# Designing a nanobody against a YlbF family regulator

The target is a YlbF family regulator from Halarsenatibacteraceae.

Target sequence: MALIEKAEALADEIVESSEFKEMKRAEKNITEDDEAKELMEEFQSAQQRVQMAQMNGQSLGQDQQKEIQNLQAKMQSNPKISDFIEAQQNFSKVMETVNQTISEAIENSEAGSIITE

Starting nanobody, numbered sequentially along the chain: QVQLQESGGGLVQAGGSLRLSCAVSGISFSFYQPYWYRQAPGKQRELVAIIDFKGKGNYADSAKGRFTISRDNTKNTVYLQMDNLKPEDTAVYYCNARDFPKEYWGQGTQVTVSS

Nothing here is measured; every structure and every effect on binding is a computed prediction.

## Step 1: S28N, Y32H, F100A

Together, S28N and Y32H in CDR1 and F100A in CDR3 are predicted to be unfavorable for binding. Neither version of the binder docks convincingly, so contacts cannot explain the difference. The starting design remains the baseline, the best design so far.

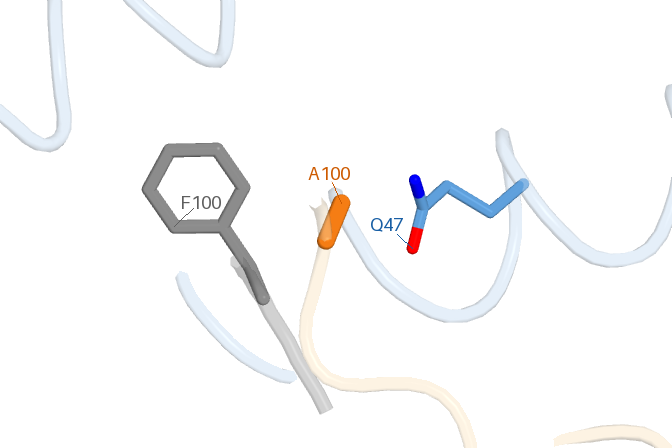
F100A near target Gln47, with the old binder laid onto the new pose, the old side chain in gray, the new one in orange and the target in blue. Here and below, any dashes link polar atoms that lie close in one sampled model; the text follows the consensus of the predictions, so the two can differ.

## Step 2: I27Y, I50F, D52F

Introducing I27Y into CDR1 and I50F and D52F into CDR2 lowers predicted affinity. The added aromatic rings still yield no reliable pose to interpret, and the edits are dropped.

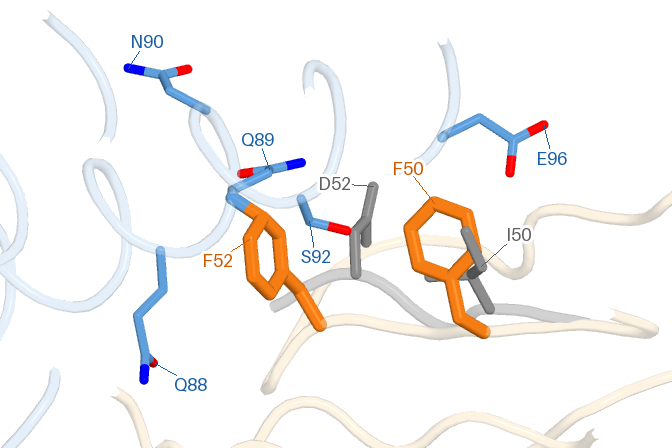
I50F and D52F with target Gln88, Gln89, Asn90, Ser92 and Glu96, the old binder laid onto the new pose.

## Step 3: Y32L

The effect of Y32L on predicted binding is a large improvement. The binder now settles into a credible pose, although Leu32 itself makes no consistent contact with the target. The benefit may be indirect, perhaps through the shape of CDR1. This design becomes the baseline.

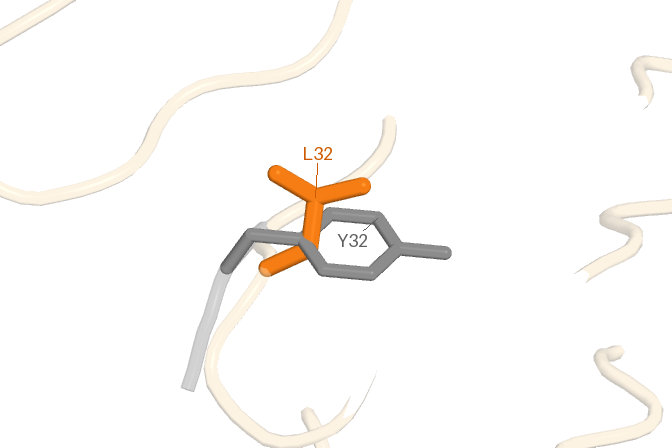
Y32L, with no target residue close enough to draw.

## Step 4: I27L, S30G, F53Y

Under I27L, S30G and F53Y, predicted binding is worse. Leu27 rests against target Gln88 as isoleucine does, and Tyr53 in CDR2 adds a hydrogen bond to target Glu41. Gly30, however, lacks the hydroxyl with which serine bonds to target Glu27. That loss may outweigh the gain, but the edits are not tested separately. None is kept.

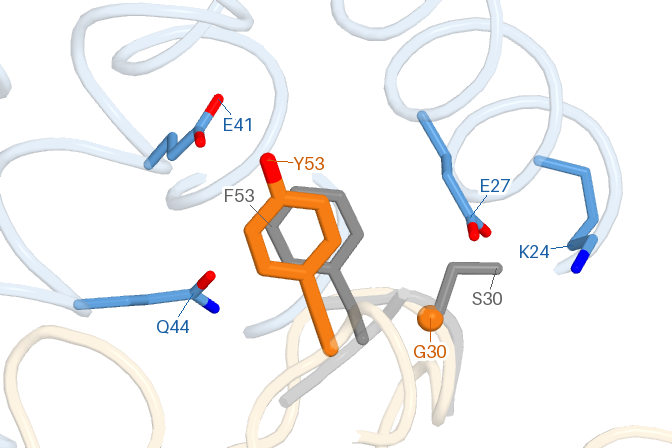
F53Y and S30G with target Lys24, Glu27, Glu41 and Gln44.

## Step 5: D52N

Against the baseline, the D52N variant ranks higher for predicted binding. Asp52 only grazes target Gln48, whereas Asn52 packs against target Gln44. Binder Gln33 also gains hydrogen bonds to target Gln47 and Gln48, while some contacts elsewhere lapse. Removing a negative charge near target Glu41 plausibly lets the loops seat better. D52N is carried forward.

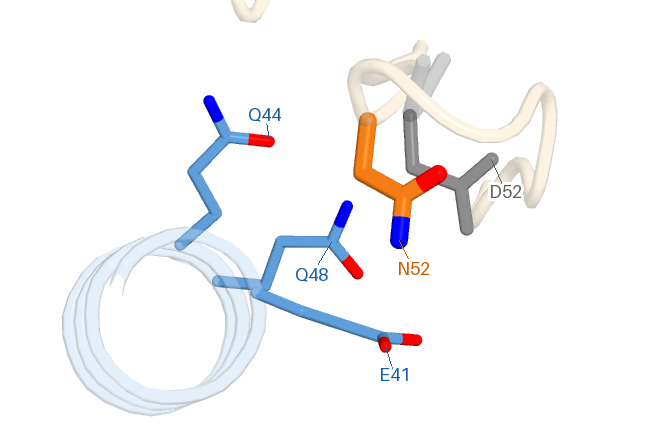
D52N with target Glu41, Gln44 and Gln48.

## Step 6: N58D, D99Y

N58D in CDR2 and D99Y in CDR3 make the binder a weaker predicted partner. Asp58 keeps its contact with target Met52 and adds Gln48. Tyr99 gives up aspartate's hydrogen bond to target Gln88 and only brushes that residue, and binder Gln33 loses its bond to target Gln47. The lost bonds may explain the decline. The baseline stands.

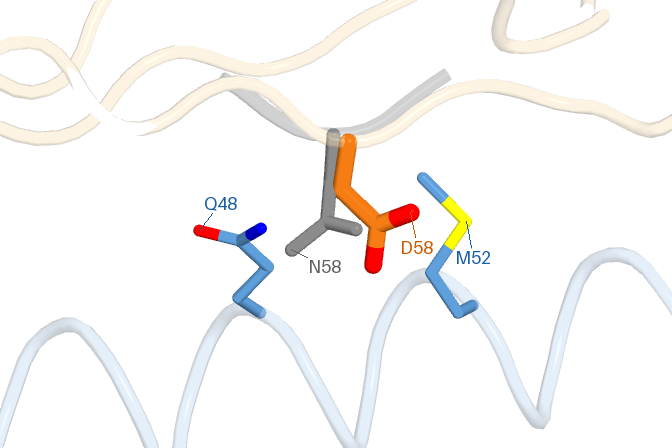
N58D with target Gln48 and Met52.

## Step 7: S30M, F31H, F53L

The combination of S30M, F31H and F53L is predicted to be highly unfavorable. In the baseline, Ser30 bonds to target Glu27, Phe31 lies against target Glu27, Ile30, Met40 and Phe84, and Phe53 covers target Lys37, Met40, Glu41 and Gln44. With all three replaced, no dependable pose remains. They probably include an important anchor, and all three are retained.

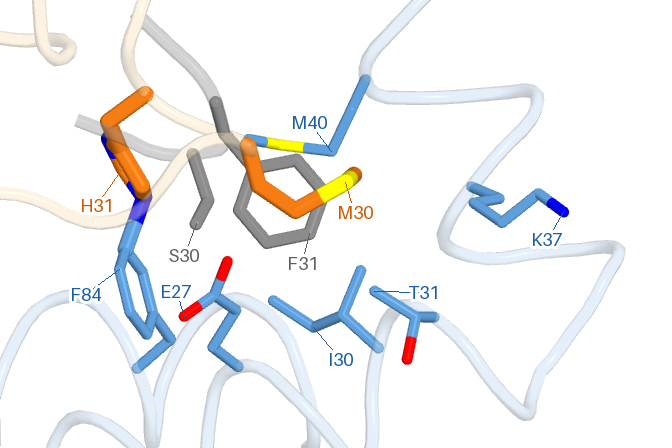
F31H and S30M with target Glu27, Ile30, Thr31, Lys37, Met40 and Phe84.

## Step 8: K54R, G57T, D99F

Introducing K54R, G57T and D99F raises predicted affinity. In CDR2, Arg54 extends lysine's salt bridge with target Glu41 to Glu38, though it also approaches the like charge of target Lys37. Thr57 barely reaches target Gln48.

Phe99 trades the bond to target Gln88 for packing against target Met40, Phe84 and Ile85, a hydrophobic patch that suits a nonpolar ring and that Tyr99 does not engage in step 6. Either the charge pairing or the packing could account for the gain. All three edits join the baseline.

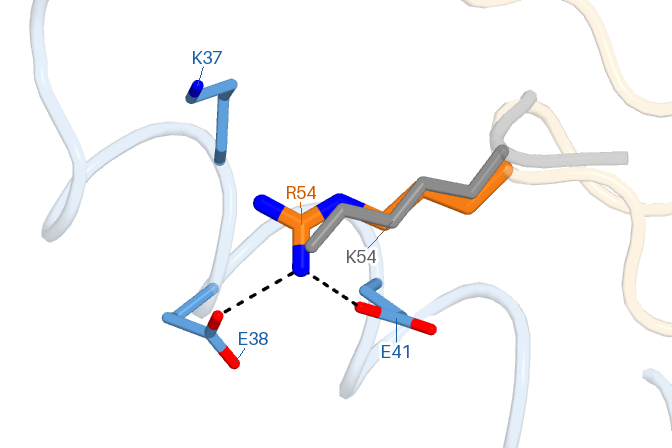
K54R with target Lys37, Glu38 and Glu41.

## Step 9: Q33L

The effect of Q33L in CDR1 is to reduce predicted binding. Leucine packs against target Gln44 and Gln48 but cannot reproduce glutamine's hydrogen bonds to target Gln47 and Gln48. The backbone of binder Lys56 also loses its bond to Gln48. This polar surface appears to need a hydrogen-bonding partner, so Gln33 stays.

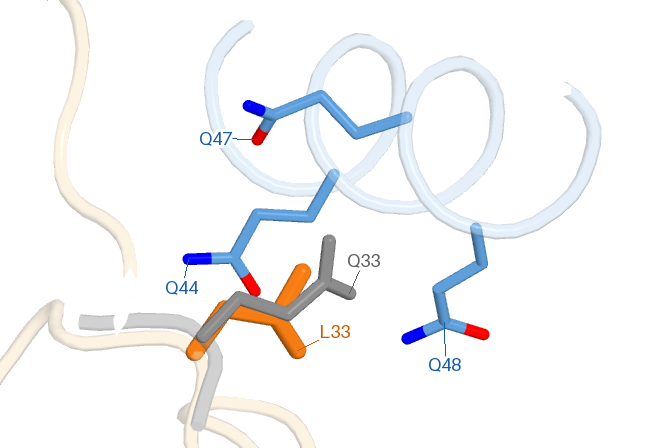
Q33L with target Gln44, Gln47 and Gln48.

## Step 10: Y59R

Under Y59R, predicted binding is essentially unchanged. Either side chain at this CDR2 position only skims target Met52 and Met55, which probably explains why so different a residue matters so little. The baseline keeps Tyr59.

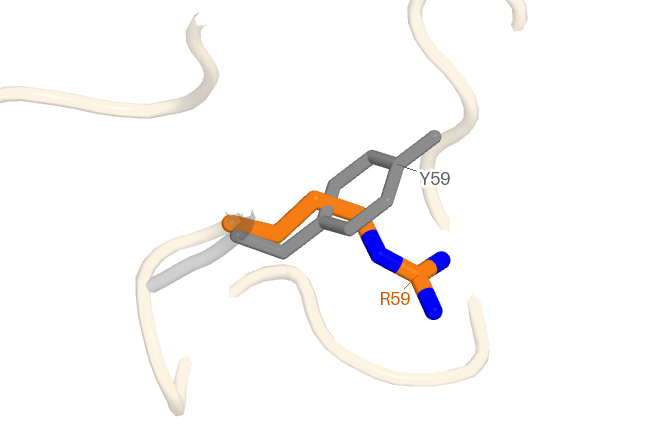
Y59R, with no target residue close enough to draw.

## Step 11: Q33K

Compared with the baseline, the Q33K variant ranks lower for predicted binding. Lysine bonds to target Gln48 and the backbone of Gln44 but, like leucine, loses the bond to Gln47. The bond to target Gln51 also shifts from binder Tyr37 to Tyr35. Glutamine's amide both donates and accepts hydrogen bonds, whereas lysine only donates, which may explain the preference. The edit is dropped.

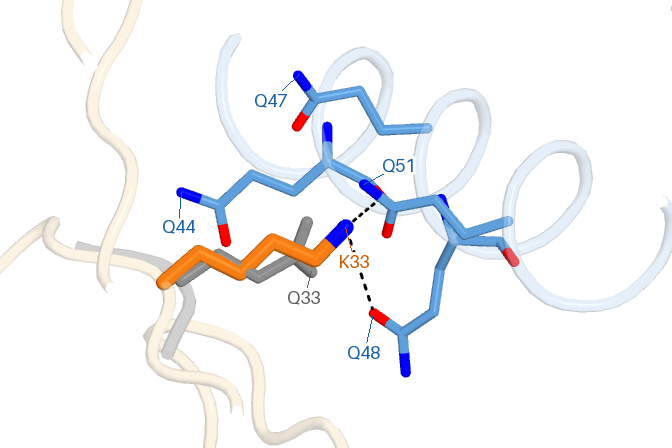
Q33K with target Gln44, Gln47, Gln48 and Gln51.

## Step 12: P34L, P101N

P34L in CDR1 and P101N in CDR3 strengthen predicted binding. Position 34 has no stable target contact before or after, and position 101 merely moves from grazing target Ile85 to grazing Gln72.

Their neighbors change more. Binder Gln33 gains a bond to the backbone of target Gln44, Phe100 shifts from target Phe43 to Ile85, and Phe99 leaves target Met40. Proline restricts the backbone, so replacing one or both may let the loops adjust. Both edits are carried forward.

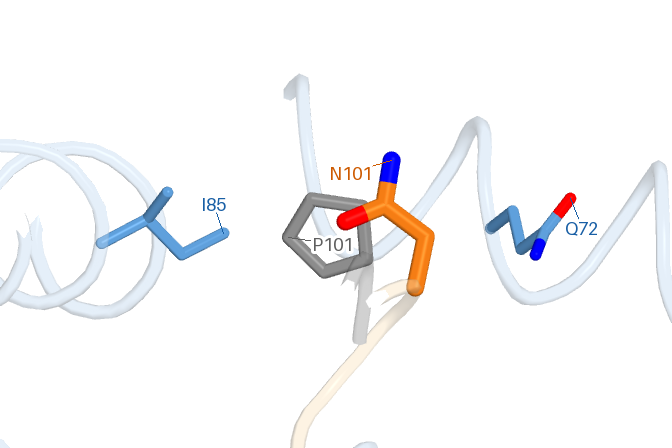
P101N with target Gln72 and Ile85.

## Step 13: G26D, L32Y, N52F

As a set, G26D, L32Y and N52F are predicted to be unfavorable. Each adds contact: Asp26 with target Met95, Tyr32 through a hydrogen bond to target Gln88, and Phe52 across target Glu41, Gln44, Ser45 and Gln48. Yet binder Gln33 loses its bond to Gln48, and binder Gln1 its backbone bond to target Ser92. The larger side chains may disturb the existing fit. The baseline is unchanged.

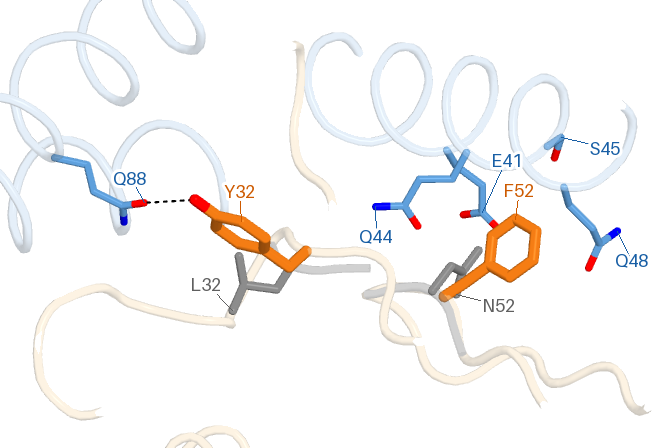
N52F and L32Y with target Glu41, Gln44, Ser45, Gln48 and Gln88.

## Step 14: N52Y, F53Q

Introducing N52Y and F53Q sharply lowers predicted affinity. Tyr52 packs against target Gln48 instead of Gln44. Gln53 bonds to Gln44 but abandons the ring's contacts with target Lys37, Met40 and Glu41. Binder Gln33, Leu47 and Ile50 also lose contacts. A polar bond seems a poor substitute for broad packing here, although Tyr52 may share the cost. Neither edit is kept.

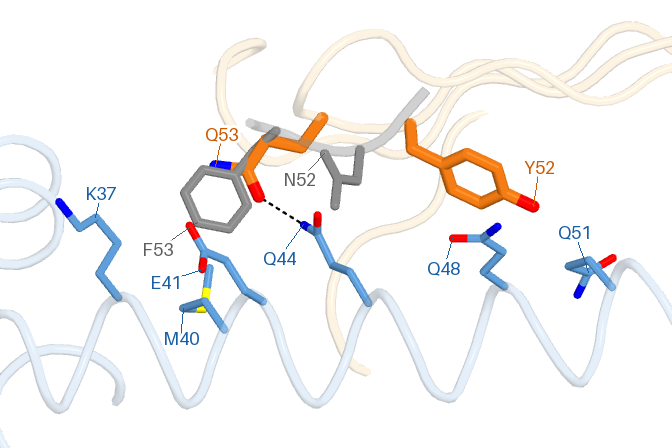
F53Q and N52Y with target Lys37, Met40, Glu41, Gln44, Gln48 and Gln51.

## Step 15: G26L, L32R, F53V

The joint effect of G26L, L32R and F53V is weaker predicted binding. Leu26, like glycine, hardly meets the target. Arg32 bonds to target Gln88, while binder Ile27 loses its packing there. The small Val53 holds target Gln44 but no longer reaches Lys37, Met40 or Glu41, a plausible cost. The baseline stands.

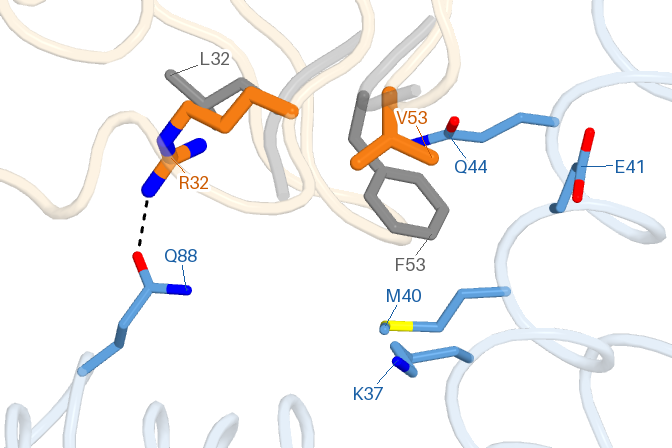
F53V and L32R with target Lys37, Met40, Glu41, Gln44 and Gln88.

## Step 16: Q33P, N58T, F99L

Under Q33P, N58T and F99L, predicted binding is much worse. Pro33 still touches target Gln44 but makes none of glutamine's hydrogen bonds. Thr58 loses asparagine's bond to target Gln48 and its packing on Met52. Leu99 moves off target Phe84 and Ile85 onto Gln88. Losses in every loop probably add up, and the edits are discarded.

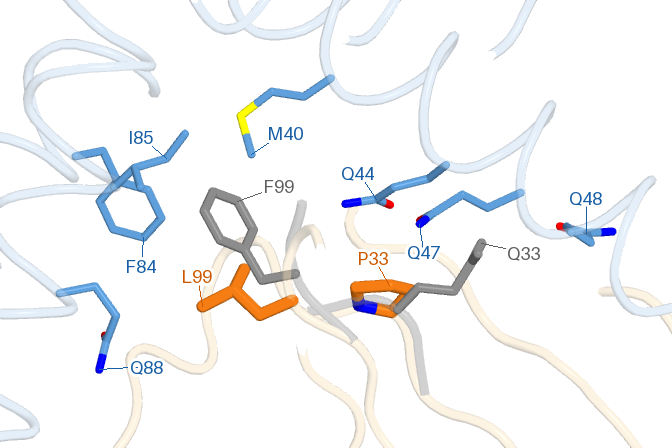
Q33P and F99L with target Met40, Gln44, Gln47, Gln48, Phe84, Ile85 and Gln88.

## Step 17: Q33M, N58T, F99L

Against the baseline, the variant with Q33M, N58T and F99L ranks lower for predicted binding. Met33 packs along target Gln44, Gln47 and Gln48 without hydrogen bonding. Thr58 now preserves asparagine's contacts, and Leu99 touches target Phe84 and Gln88 but misses Ile85. Only position 33 differs from step 16, so the milder decline suggests that flexible methionine is tolerated better than proline in this setting. The edits are not kept.

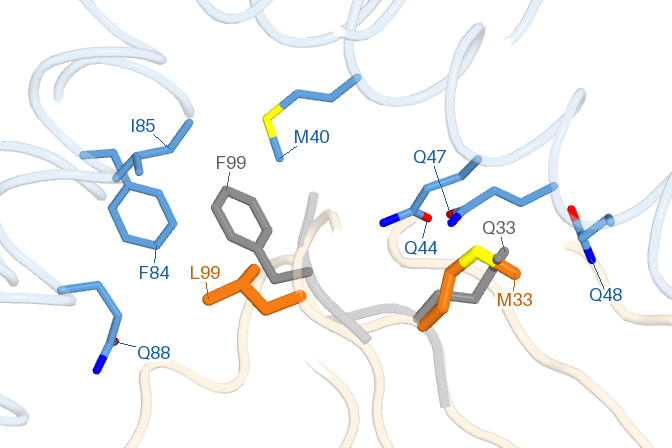
Q33M and F99L with target Met40, Gln44, Gln47, Gln48, Phe84, Ile85 and Gln88.

## The final design

The best design is the baseline from step 12, carrying Y32L, P34L, D52N, K54R, G57T, D99F and P101N. It is predicted to bind far better than the start, with a confidently modelled interface.

Final sequence: QVQLQESGGGLVQAGGSLRLSCAVSGISFSFLQLYWYRQAPGKQRELVAIINFRGKTNYADSAKGRFTISRDNTKNTVYLQMDNLKPEDTAVYYCNARFFNKEYWGQGTQVTVSS

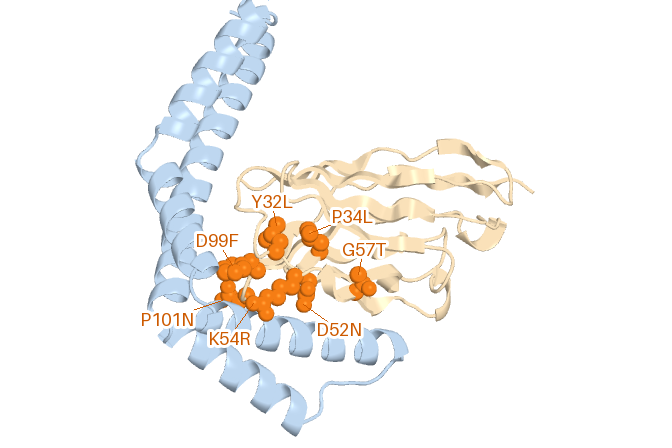
The final complex, with the target in pale blue, the binder in pale orange and the side chains that differ from the start as orange spheres.

## What this target wants from a binder

The predictions favor phenylalanine at binder positions 31, 53, 99 and 100 on this helical surface. Phe31 and Phe53 flank target Met40, Phe99 covers target Phe84 and Ile85, and Phe100 lies against target Gln72, Met75, Gln76 and Ile85. These positions were only edited alongside others, so their individual contributions are inferred.

The target's glutamine-rich stretch appears to want neutral polar partners: binder Gln33 for Gln44, Gln47 and Gln48, Asn52 beside Gln44, Asn58 for Gln48, and framework Tyr37 for Gln51. Among the target's acidic residues, Glu27 pairs with the hydroxyls of binder Ser28 and Ser30, and Glu41 with the positive charge of Arg54. Residues that make little contact also matter: leucine is strongly favored over tyrosine at binder position 32, and the design does better with prolines 34 and 101 replaced together.

The predictions argue against replacing Gln33 or restoring Asp52 and, less directly, against bulky rings at position 52 or smaller side chains in place of the phenylalanines. New contacts are not enough if they come at the expense of established hydrogen bonds and packing.